# Designing a nanobody against an ArsR family transcriptional regulator

The surface this nanobody covers is a mostly helical patch on an ArsR family transcriptional regulator from Pseudomonadota. It combines exposed hydrophobic side chains with charged and polar groups, some of them in adjoining loops.

Target sequence: MTPATHGPTPSEMDGLFAALGDSTRRGVFFALMEKEQSIGELAQPLGITLSGLGQHIRVLEAARLVRTRKVGRERRCAIDPDGLERLETFARLQRTLWRSRFDALRRVVEE

Starting nanobody: EVQLVESGGGLVQAGGSLRLSCVASGITFDSHLMAWYRQPPGNERDWVATIVVGWTNYADSVKGRFTVSRDNAKNTLYLQMNSLEPEDTATYYCWDNKRDIWGQGTLVTVSS

Predicted structure:
Amino acid sequence: MTPATHGPTPSEMDGLFAALGDSTRRGVFFALMEKEQSIGELAQPLGITLSGLGQHIRVLEAARLVRTRKVGRERRCAIDPDGLERLETFARLQRTLWRSRFDALRRVVEE
Amino acid sequence: EVQLVESGGGLVQAGGSLRLSCVASGITFDSHLMAWYRQPPGNERDWVATIVVGWTNYADSVKGRFTVSRDNAKNTLYLQMNSLEPEDTATYYCWDNKRDIWGQGTLVTVSS
């Protein structure tokens, strides 16, 4: 896994939040964190149609949170580790920004 | 050895309530995906309800009447069934997605 040299772009972050902002897509994401599964295996226990699940998977894949591959007539879905790393990087960079506000305030007070 | 054991089934009048339990043994529960299914007499097994982390969903036929929940400290999954109807008569099974294992089932009979 290659560590990020800089944080996700604003457009990449918009995609990540849009993908995980939907309750059903979080359910899909959590199910795939347990094991790789086909769309057919996921749809029934999540209570959604194959078409609806396909749309959710496309959103998750576009955000690089999920990867798919075709195996015979099935489309198998798995977690994309890159997506989790980008979320971690975002959180780390926000904490760095928050600390720099304290550093800037400290310089003003000490001057 | 991992097992799921359902209990709480029985005979109940239409409009009544019943709570099913599914106790896991041989593992410690976490927040992974678990589900309830049911098999009406002479029919195929149908999905009823799912819980994963804090997300839940229900089949249209039971929405508003059934509630799935779990108590990880007791390794127990619950299905609260209210406003029961004769068409809810079935053997109810719990299912663990992570291990792909099923319980033995518990029979619910709703009389009218």
């Amino acid at each position: 896994m290659t560590p990020a040299t800089h944080g996700p772009t604003p457009s990449e972050m918009d995609g990540l939040f849009a993908a995980l902002g939907d309750s059903t897509r979080r359910g899909v994401f959590f199910a795939l964190m347990e094991k790789e599964q086909s769309i057919g295996e996921l749809a029934q226990p999540l209570g959604i149609t194959l078409s609806g699940l396909g749309q959710h998977i496309r959103v998750l894949e576009a955000a690089r949170l999920v990867r798919t591959r075709k195996v015979g007539r099935e489309r198998r879905c798995a977690i994309d580790p890159d997506g989790l790393e980008r979320l971690e990087t975002f959180a780390r960079l926000q904490r760095t920004l928050w600390r720099s506000r304290f550093d800037a305030l400290r310089r003003v007070v000490e001057e | 050895e991992v097992q799921l054991v359902e209990s709480g089934g029985g005979l109940v009048q239409a409009g009544g309530s019943l709570r099913l339990s599914c106790v896991a043994s041989g593992i410690t529960f976490d927040s992974h995906l678990m589900a309830w299914y049911r098999q009406p007499p002479g029919n195929e097994r149908d999905w009823v309800a799912t819980i994963v982390v804090g997300w839940t969903n229900y089949a249209d036929s039971v929405k508003g009447r059934f509630t799935v929940s779990r108590d990880n400290a007791k390794n127990t999954l619950y299905l609260q069934m209210n406003s029961l109807e004769p068409e809810d008569t079935a053997t109810y099974y719990c299912w663990d997605n992570k291990r792909d294992i099923w319980g033995q089932g518990t029979l619910v009979t709703v009389s009218s």

Residues are numbered sequentially along each chain, not by an antibody scheme. All structures and binding outcomes here are computer predictions, and none has been measured.

On the target, one helical stretch presents S23, T24, G27, F30, A31, M33 and E34, followed by K35 and Q37 in a loop. A second presents L42, Q44, P45 and L46, followed by the loop residue G47. The starting nanobody meets this patch with its three binding loops, CDR1, CDR2 and CDR3, and with its framework residues Y37 and W47. Each step mutates the running best, which is initially the starting nanobody, and is compared with it.

Step 1. H32I/W55F/N97H gives a better predicted binder. In CDR1, I32 keeps contact with the target's E34, adds a backbone hydrogen bond to it and reaches F30, a natural partner for a hydrophobic side chain. In CDR2, F55 still lies against the target's T24, G27 and L46 but gives up tryptophan's hydrogen bonds to S23. In CDR3, H97 preserves asparagine's bonds to the target's E34 and K35 and adds one to Q37. No single mutation can take the credit, and all three pass into the running best.

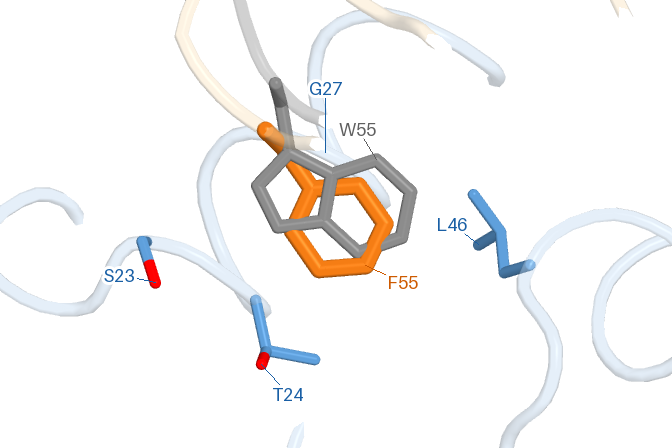
W55F beside the target's S23, T24, G27 and L46, with the old side chain gray, the new one orange and target residues blue. Only one of the repeated predictions is pictured each time, with dashes for its possible hydrogen bonds; the text goes by what most predictions agree on, which may be fewer bonds.

Step 2. With T50I/F55L/D100T, the design is far less likely to bind, by the model. It has no reliable docked position, so only the old contacts offer clues. T50, in CDR2, donated a hydrogen bond to the backbone of the target's P45, which isoleucine's side chain cannot do. Leucine also removes the flat ring at 55, while D100 in CDR3 only grazed the target's K35.

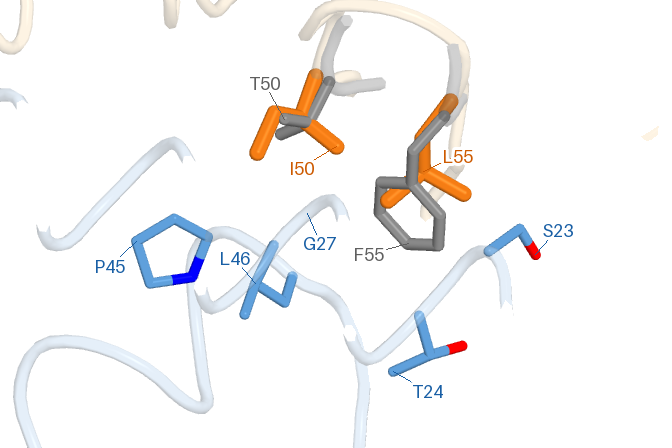
F55L and T50I with the target's S23, T24, G27, P45 and L46.

Step 3. I32K/L33N/H97S makes a much poorer predicted binder, again without a dependable placement. Two hydrophobic CDR1 residues become polar, including the one that touched the target's F30. Serine at 97 is probably too short to bridge the target's E34 and Q37 as histidine did.

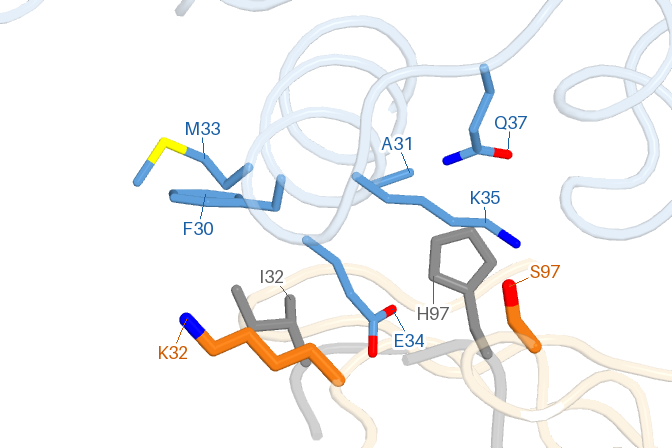
H97S and I32K with the target's F30, A31, M33, E34, K35 and Q37.

Step 4. The modelled interaction gets weaker with G54R/F55I. R54, in CDR2, finds no lasting partner, and its positive charge may be unwelcome near the target's R26. I55 leaves the T24, G27 and L46 surface of the target for R26 and F30, suggesting that a branched side chain fits the ring's site poorly.

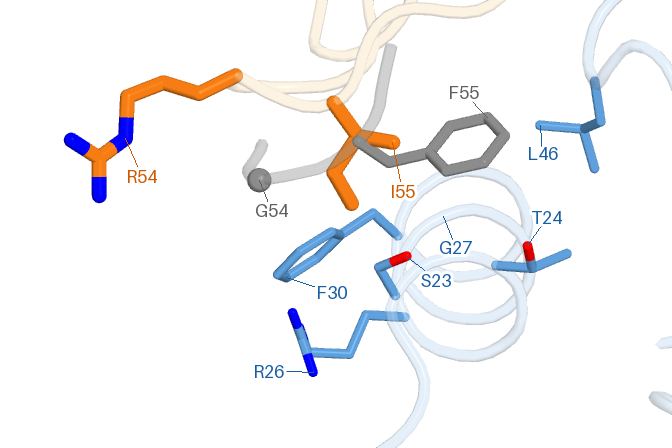
F55I and G54R with the target's S23, T24, R26, G27, F30 and L46.

Step 5. G54E/F55Y/W95V is expected to be a weaker binder. E54 forms a salt bridge with the target's R26, and Y55 keeps the ring's contacts while hydrogen bonding to the backbone of L46. However, shrinking W95 in CDR3 removes its contact with the target's P45, and the binder's W47 loses its hold there too. Proline packs well against aromatic rings, so these losses may outweigh the new polar bonds.

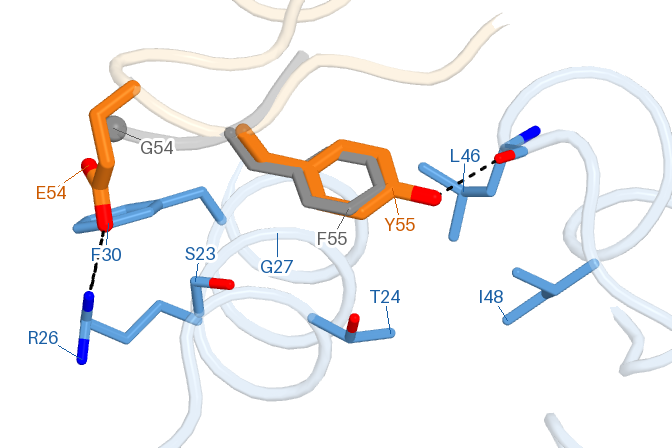
F55Y and G54E with the target's S23, T24, R26, G27, F30, L46 and I48.

Step 6. S31A/T50S/N57T yields a poorer predicted binder. Position 31 in CDR1 stays at the margin of the interface. S50 retains the hydrogen bond to the target's P45 but, lacking threonine's methyl group, no longer packs there. In CDR2, N57 bonded to the target backbone at both L46 and G47, whereas the shorter T57 bonds only to L46.

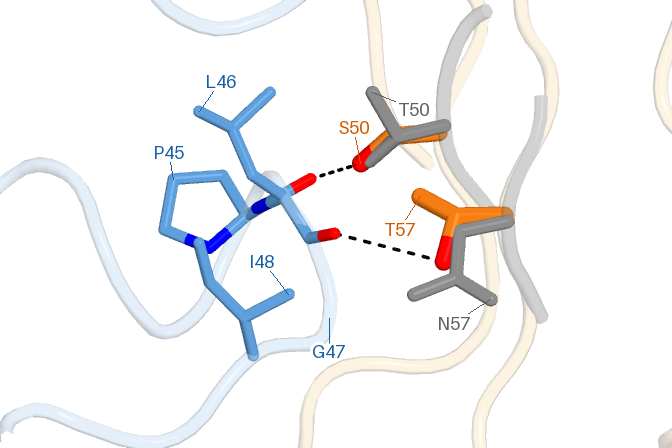
N57T and T50S with the target's P45, L46, G47 and I48.

Step 7. After V52E/H97L, binding is far less likely, by the model, and no convincing complex emerges. Glutamate puts a charge where the CDR2 valine sat against the target's G27, a place with little to offset the cost of burying it. Leucine cannot replace histidine's side-chain hydrogen bonds to the target's E34 and Q37. Either could be responsible.

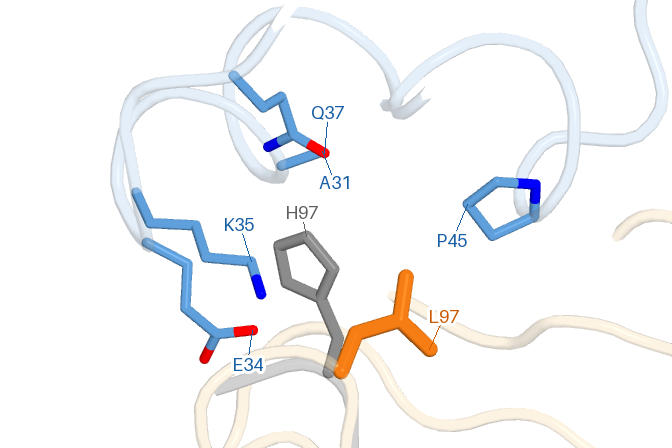
H97L, with the variant laid onto the earlier design's pose, beside the target's A31, E34, K35, Q37 and P45.

Step 8. I32F/V53W/F55S weakens the modelled interaction. F32 extends to the target's M33, and W53 in CDR2 touches F30 as valine did. S55, though, only brushes the target's S23 and leaves T24, G27 and L46 without the ring that covered them. The added bulk elsewhere apparently does not compensate.

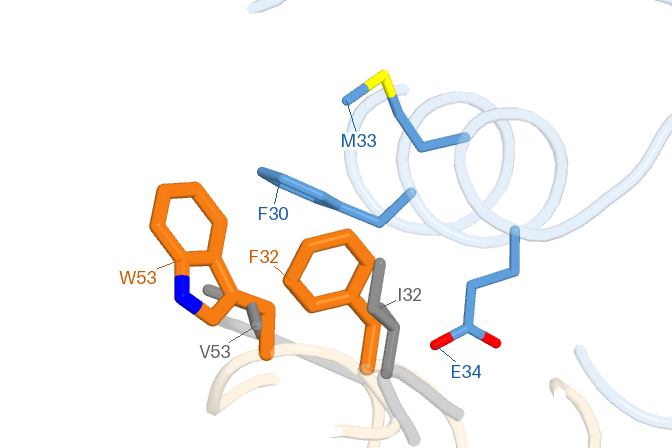
I32F and V53W with the target's F30, M33 and E34.

Step 9. T50L/H97Y is expected to be a much weaker binder. The model cannot place it with confidence. As in step 2, position 50 loses the hydroxyl that bonded to the target's P45. Tyrosine can form hydrogen bonds, but its hydroxyl may lie too far out to serve the target's E34 and Q37.

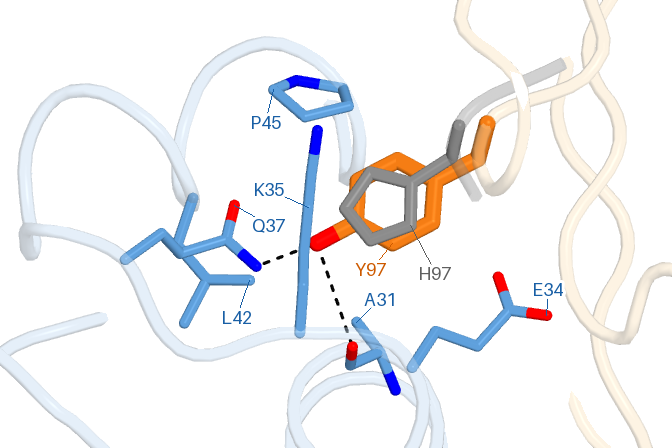
H97Y with the target's A31, E34, K35, Q37, L42 and P45.

Step 10. S31N/F55I/K98G produces a far poorer predicted binder. N31 remains peripheral, while I55 again abandons the target's T24, G27 and L46. In CDR3, G98 keeps its backbone hydrogen bond to the target's E34 but loses lysine's packing and positive charge. The binder's D96 now sits close to E34, so repulsion between the two acids may add to the damage.

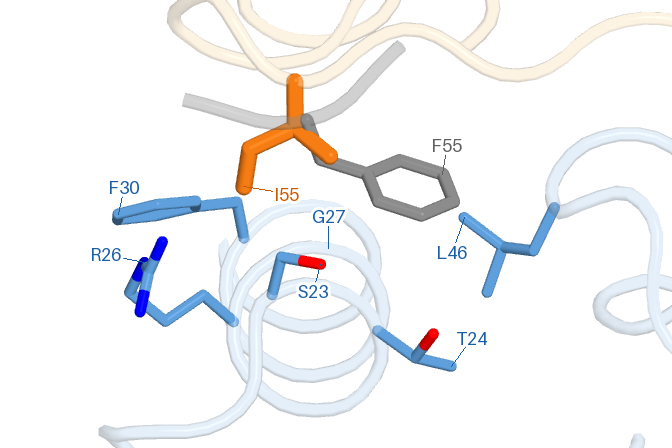
F55I with the target's S23, T24, R26, G27, F30 and L46.

Step 11. With L33F/F55W, the modelled interaction gets stronger. L33 offered only a backbone hydrogen bond to the target's E34. F33 keeps it and also packs against A31, P45 and L46, spanning both helical stretches of the target. The restored W55 covers the same residues as phenylalanine, adds S23 and hydrogen bonds to T24. Both larger rings plausibly help, although T50 and H97 in the binder lose some packing. This design becomes the running best.

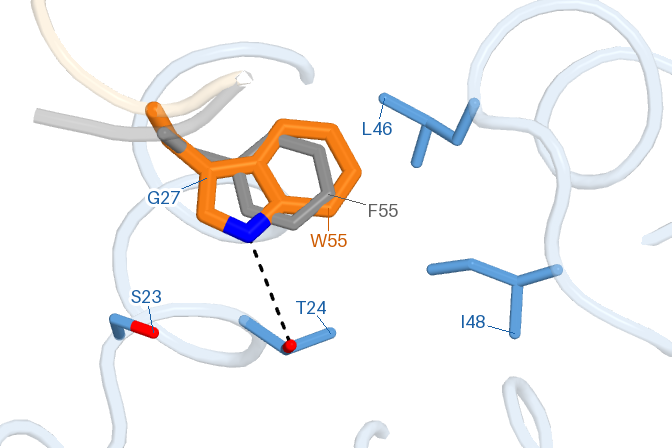
F55W with the target's S23, T24, G27, L46 and I48.

Step 12. V53L/R99N leaves predicted binding essentially unchanged. L53 rests on the target's F30 as valine did, and position 99 in CDR3 has no consistent partner before or after. The binder's V52 gains contact with the target's A31 and W55 gains hydrogen bonds to S23, while I32 loses contact with F30. Neither mutation is kept.

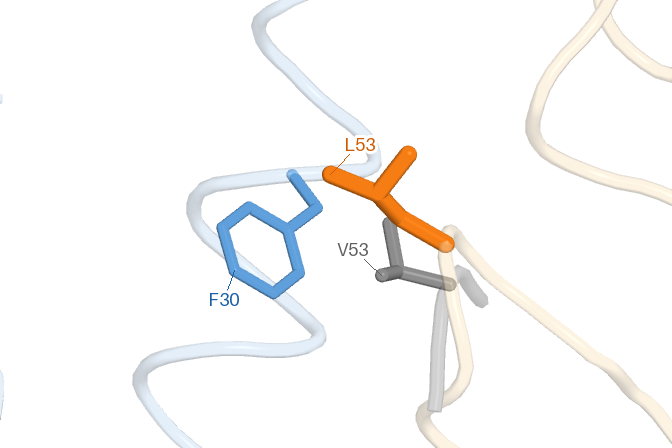
V53L beside the target's F30.

Step 13. V53L/H97N is more likely to bind, by the model. L53 comes with the same neighbouring shifts as in step 12. N97 keeps histidine's hydrogen bonds to the target's E34, K35 and Q37 with less packing, so a compact amide seems sufficient for this polar site. The contrast with step 12 points toward H97N, but that step also changed position 99, and the contacts do not clearly explain the gain. Both mutations join the running best.

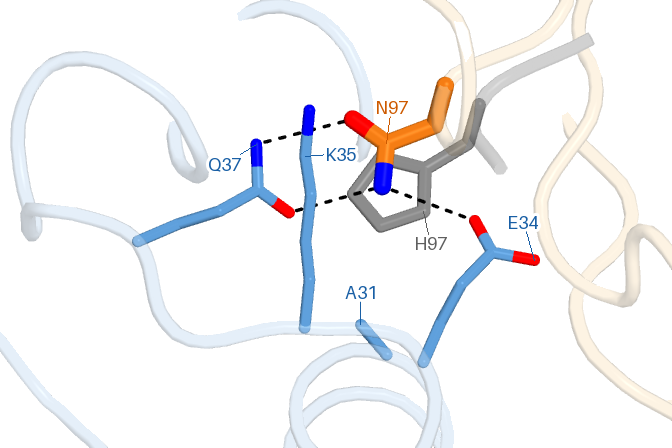
H97N with the target's A31, E34, K35 and Q37.

Step 14. V52L/N57G/K98Y is a much poorer predicted binder. L52 adds the target's G27 to its contacts, and Y98 meets E34 much as lysine did, though without the charge. The clearest loss is at 57, where glycine makes neither of asparagine's bonds to the target's L46 and G47. The binder's Y37 also lets go of the target's Q44.

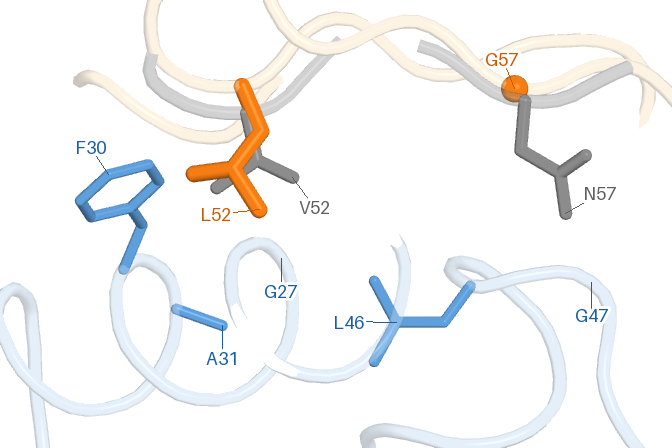
V52L and N57G with the target's G27, F30, A31, L46 and G47.

Step 15. F33L/V52I/N57G weakens the modelled interaction sharply. Leucine at 33 loses the ring's packing on the target's A31, P45 and L46, and G57 again holds nothing. I52 merely trades the target's A31 for G27. Two separate holds on the target's L46 disappear together, which probably explains much of the drop.

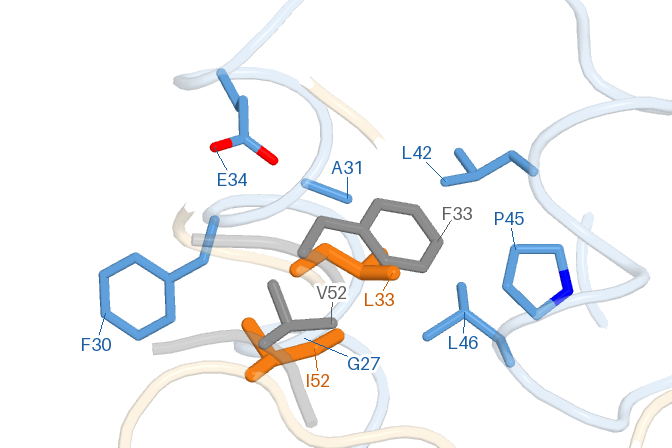
F33L and V52I with the target's G27, F30, A31, E34, L42, P45 and L46.

Step 16. I32L/F33I is far less likely to bind, by the model. L32 reproduces isoleucine's contacts with the target's E34. I33 touches only the target's A31, losing P45, L46 and the backbone bond to E34. Position 33 is therefore the likelier cause, and hydrophobicity without the ring's reach appears insufficient there.

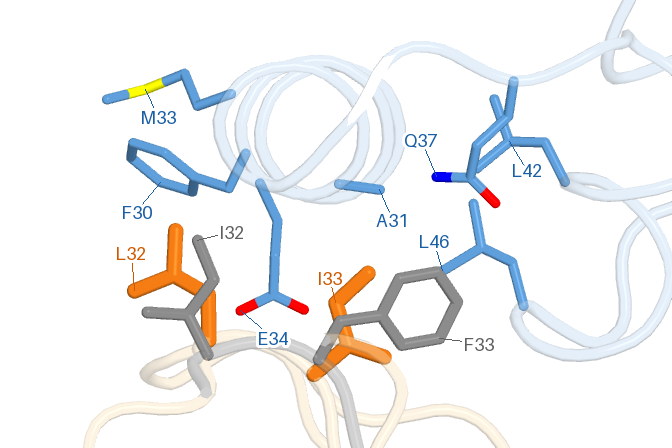
F33I and I32L with the target's F30, A31, M33, E34, Q37, L42 and L46.

Step 17. S31Y/F33L is expected to be a far weaker binder. Even tyrosine at 31 only skims the target's E34. L33 keeps the backbone bond and touches the target's A31 but falls short of P45 and L46. As in step 16, the binder's N97 also loses its bond to the target's Q37, hinting that F33 helps seat its neighbours.

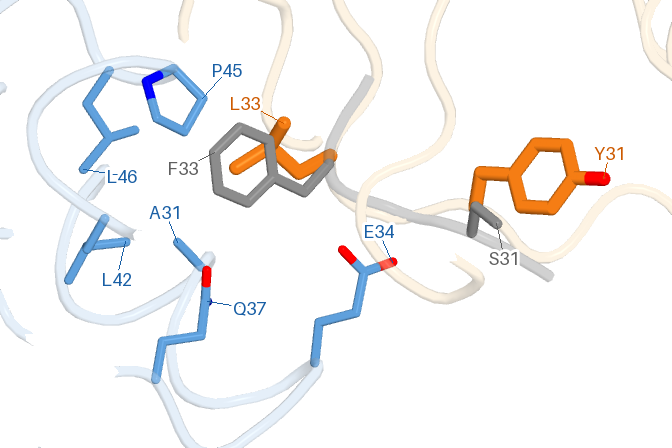
F33L and S31Y with the target's A31, E34, Q37, L42, P45 and L46.

Step 18. With L53M/N57L, the modelled interaction gets much weaker. M53 preserves contact with the target's F30. L57 lies against the target's L46 but has no amide to bond with the backbone there or at G47, and the binder's Y37 and W47 each lose a hydrogen bond as well. Hydrophobic contact seems a poor substitute for asparagine's polar bonds.

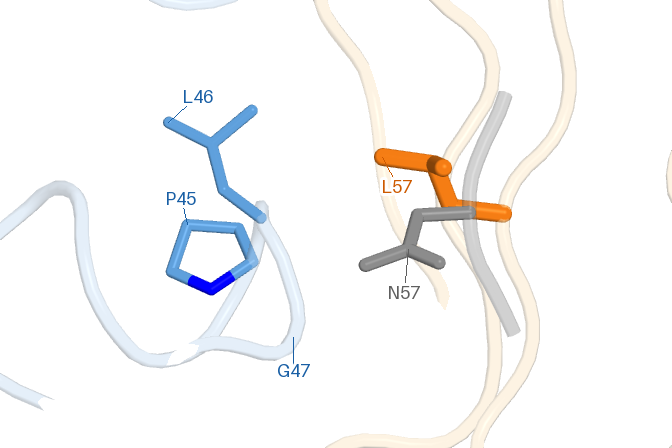
N57L with the target's P45, L46 and G47.

The best design overall comes from step 13. It is a far better predicted binder than the start, with a confidently modelled interface. Because positions 55 and 97 return to their original residues, its net mutations are H32I/L33F/V53L.

Final nanobody: EVQLVESGGGLVQAGGSLRLSCVASGITFDSIFMAWYRQPPGNERDWVATIVLGWTNYADSVKGRFTVSRDNAKNTLYLQMNSLEPEDTATYYCWDNKRDIWGQGTLVTVSS

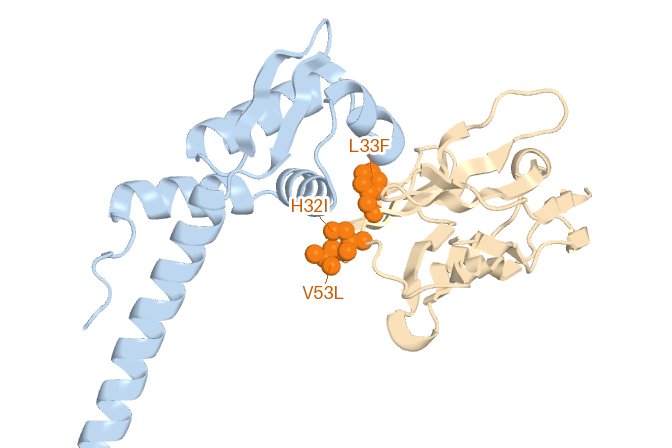
The whole final complex, with the target pale blue, the binder pale orange and the side chains that differ from the start as orange spheres.

Every step combines mutations, so the preferences of this target are inferred from recurring patterns. The predictions favor aromatic rings at two binder positions: phenylalanine at 33, spanning the target's A31, P45 and L46, and tryptophan at 55, covering T24, G27 and L46 while bonding to S23. Moderately sized hydrophobic residues suit binder positions 32, 52 and 53, around the target's F30, A31 and E34. The binder's W47 and W95 pack against the target's P45, and its Y37 holds Q44.

The predictions also favor compact hydrogen-bonding side chains at three binder positions: threonine at 50 for the backbone of the target's P45, asparagine at 57 for the backbone of L46 and G47, and asparagine, or else histidine, at 97 for E34 and Q37. Lysine at 98 may temper the closeness of the binder's D96 to the target's E34, while binder positions 31 and 99 contribute little contact. The changes to avoid, by the model, are replacing the rings at 33, 55 or 95 with small or aliphatic side chains, putting hydrophobic residues at 50, 57 or 97, and removing the side chain at 57.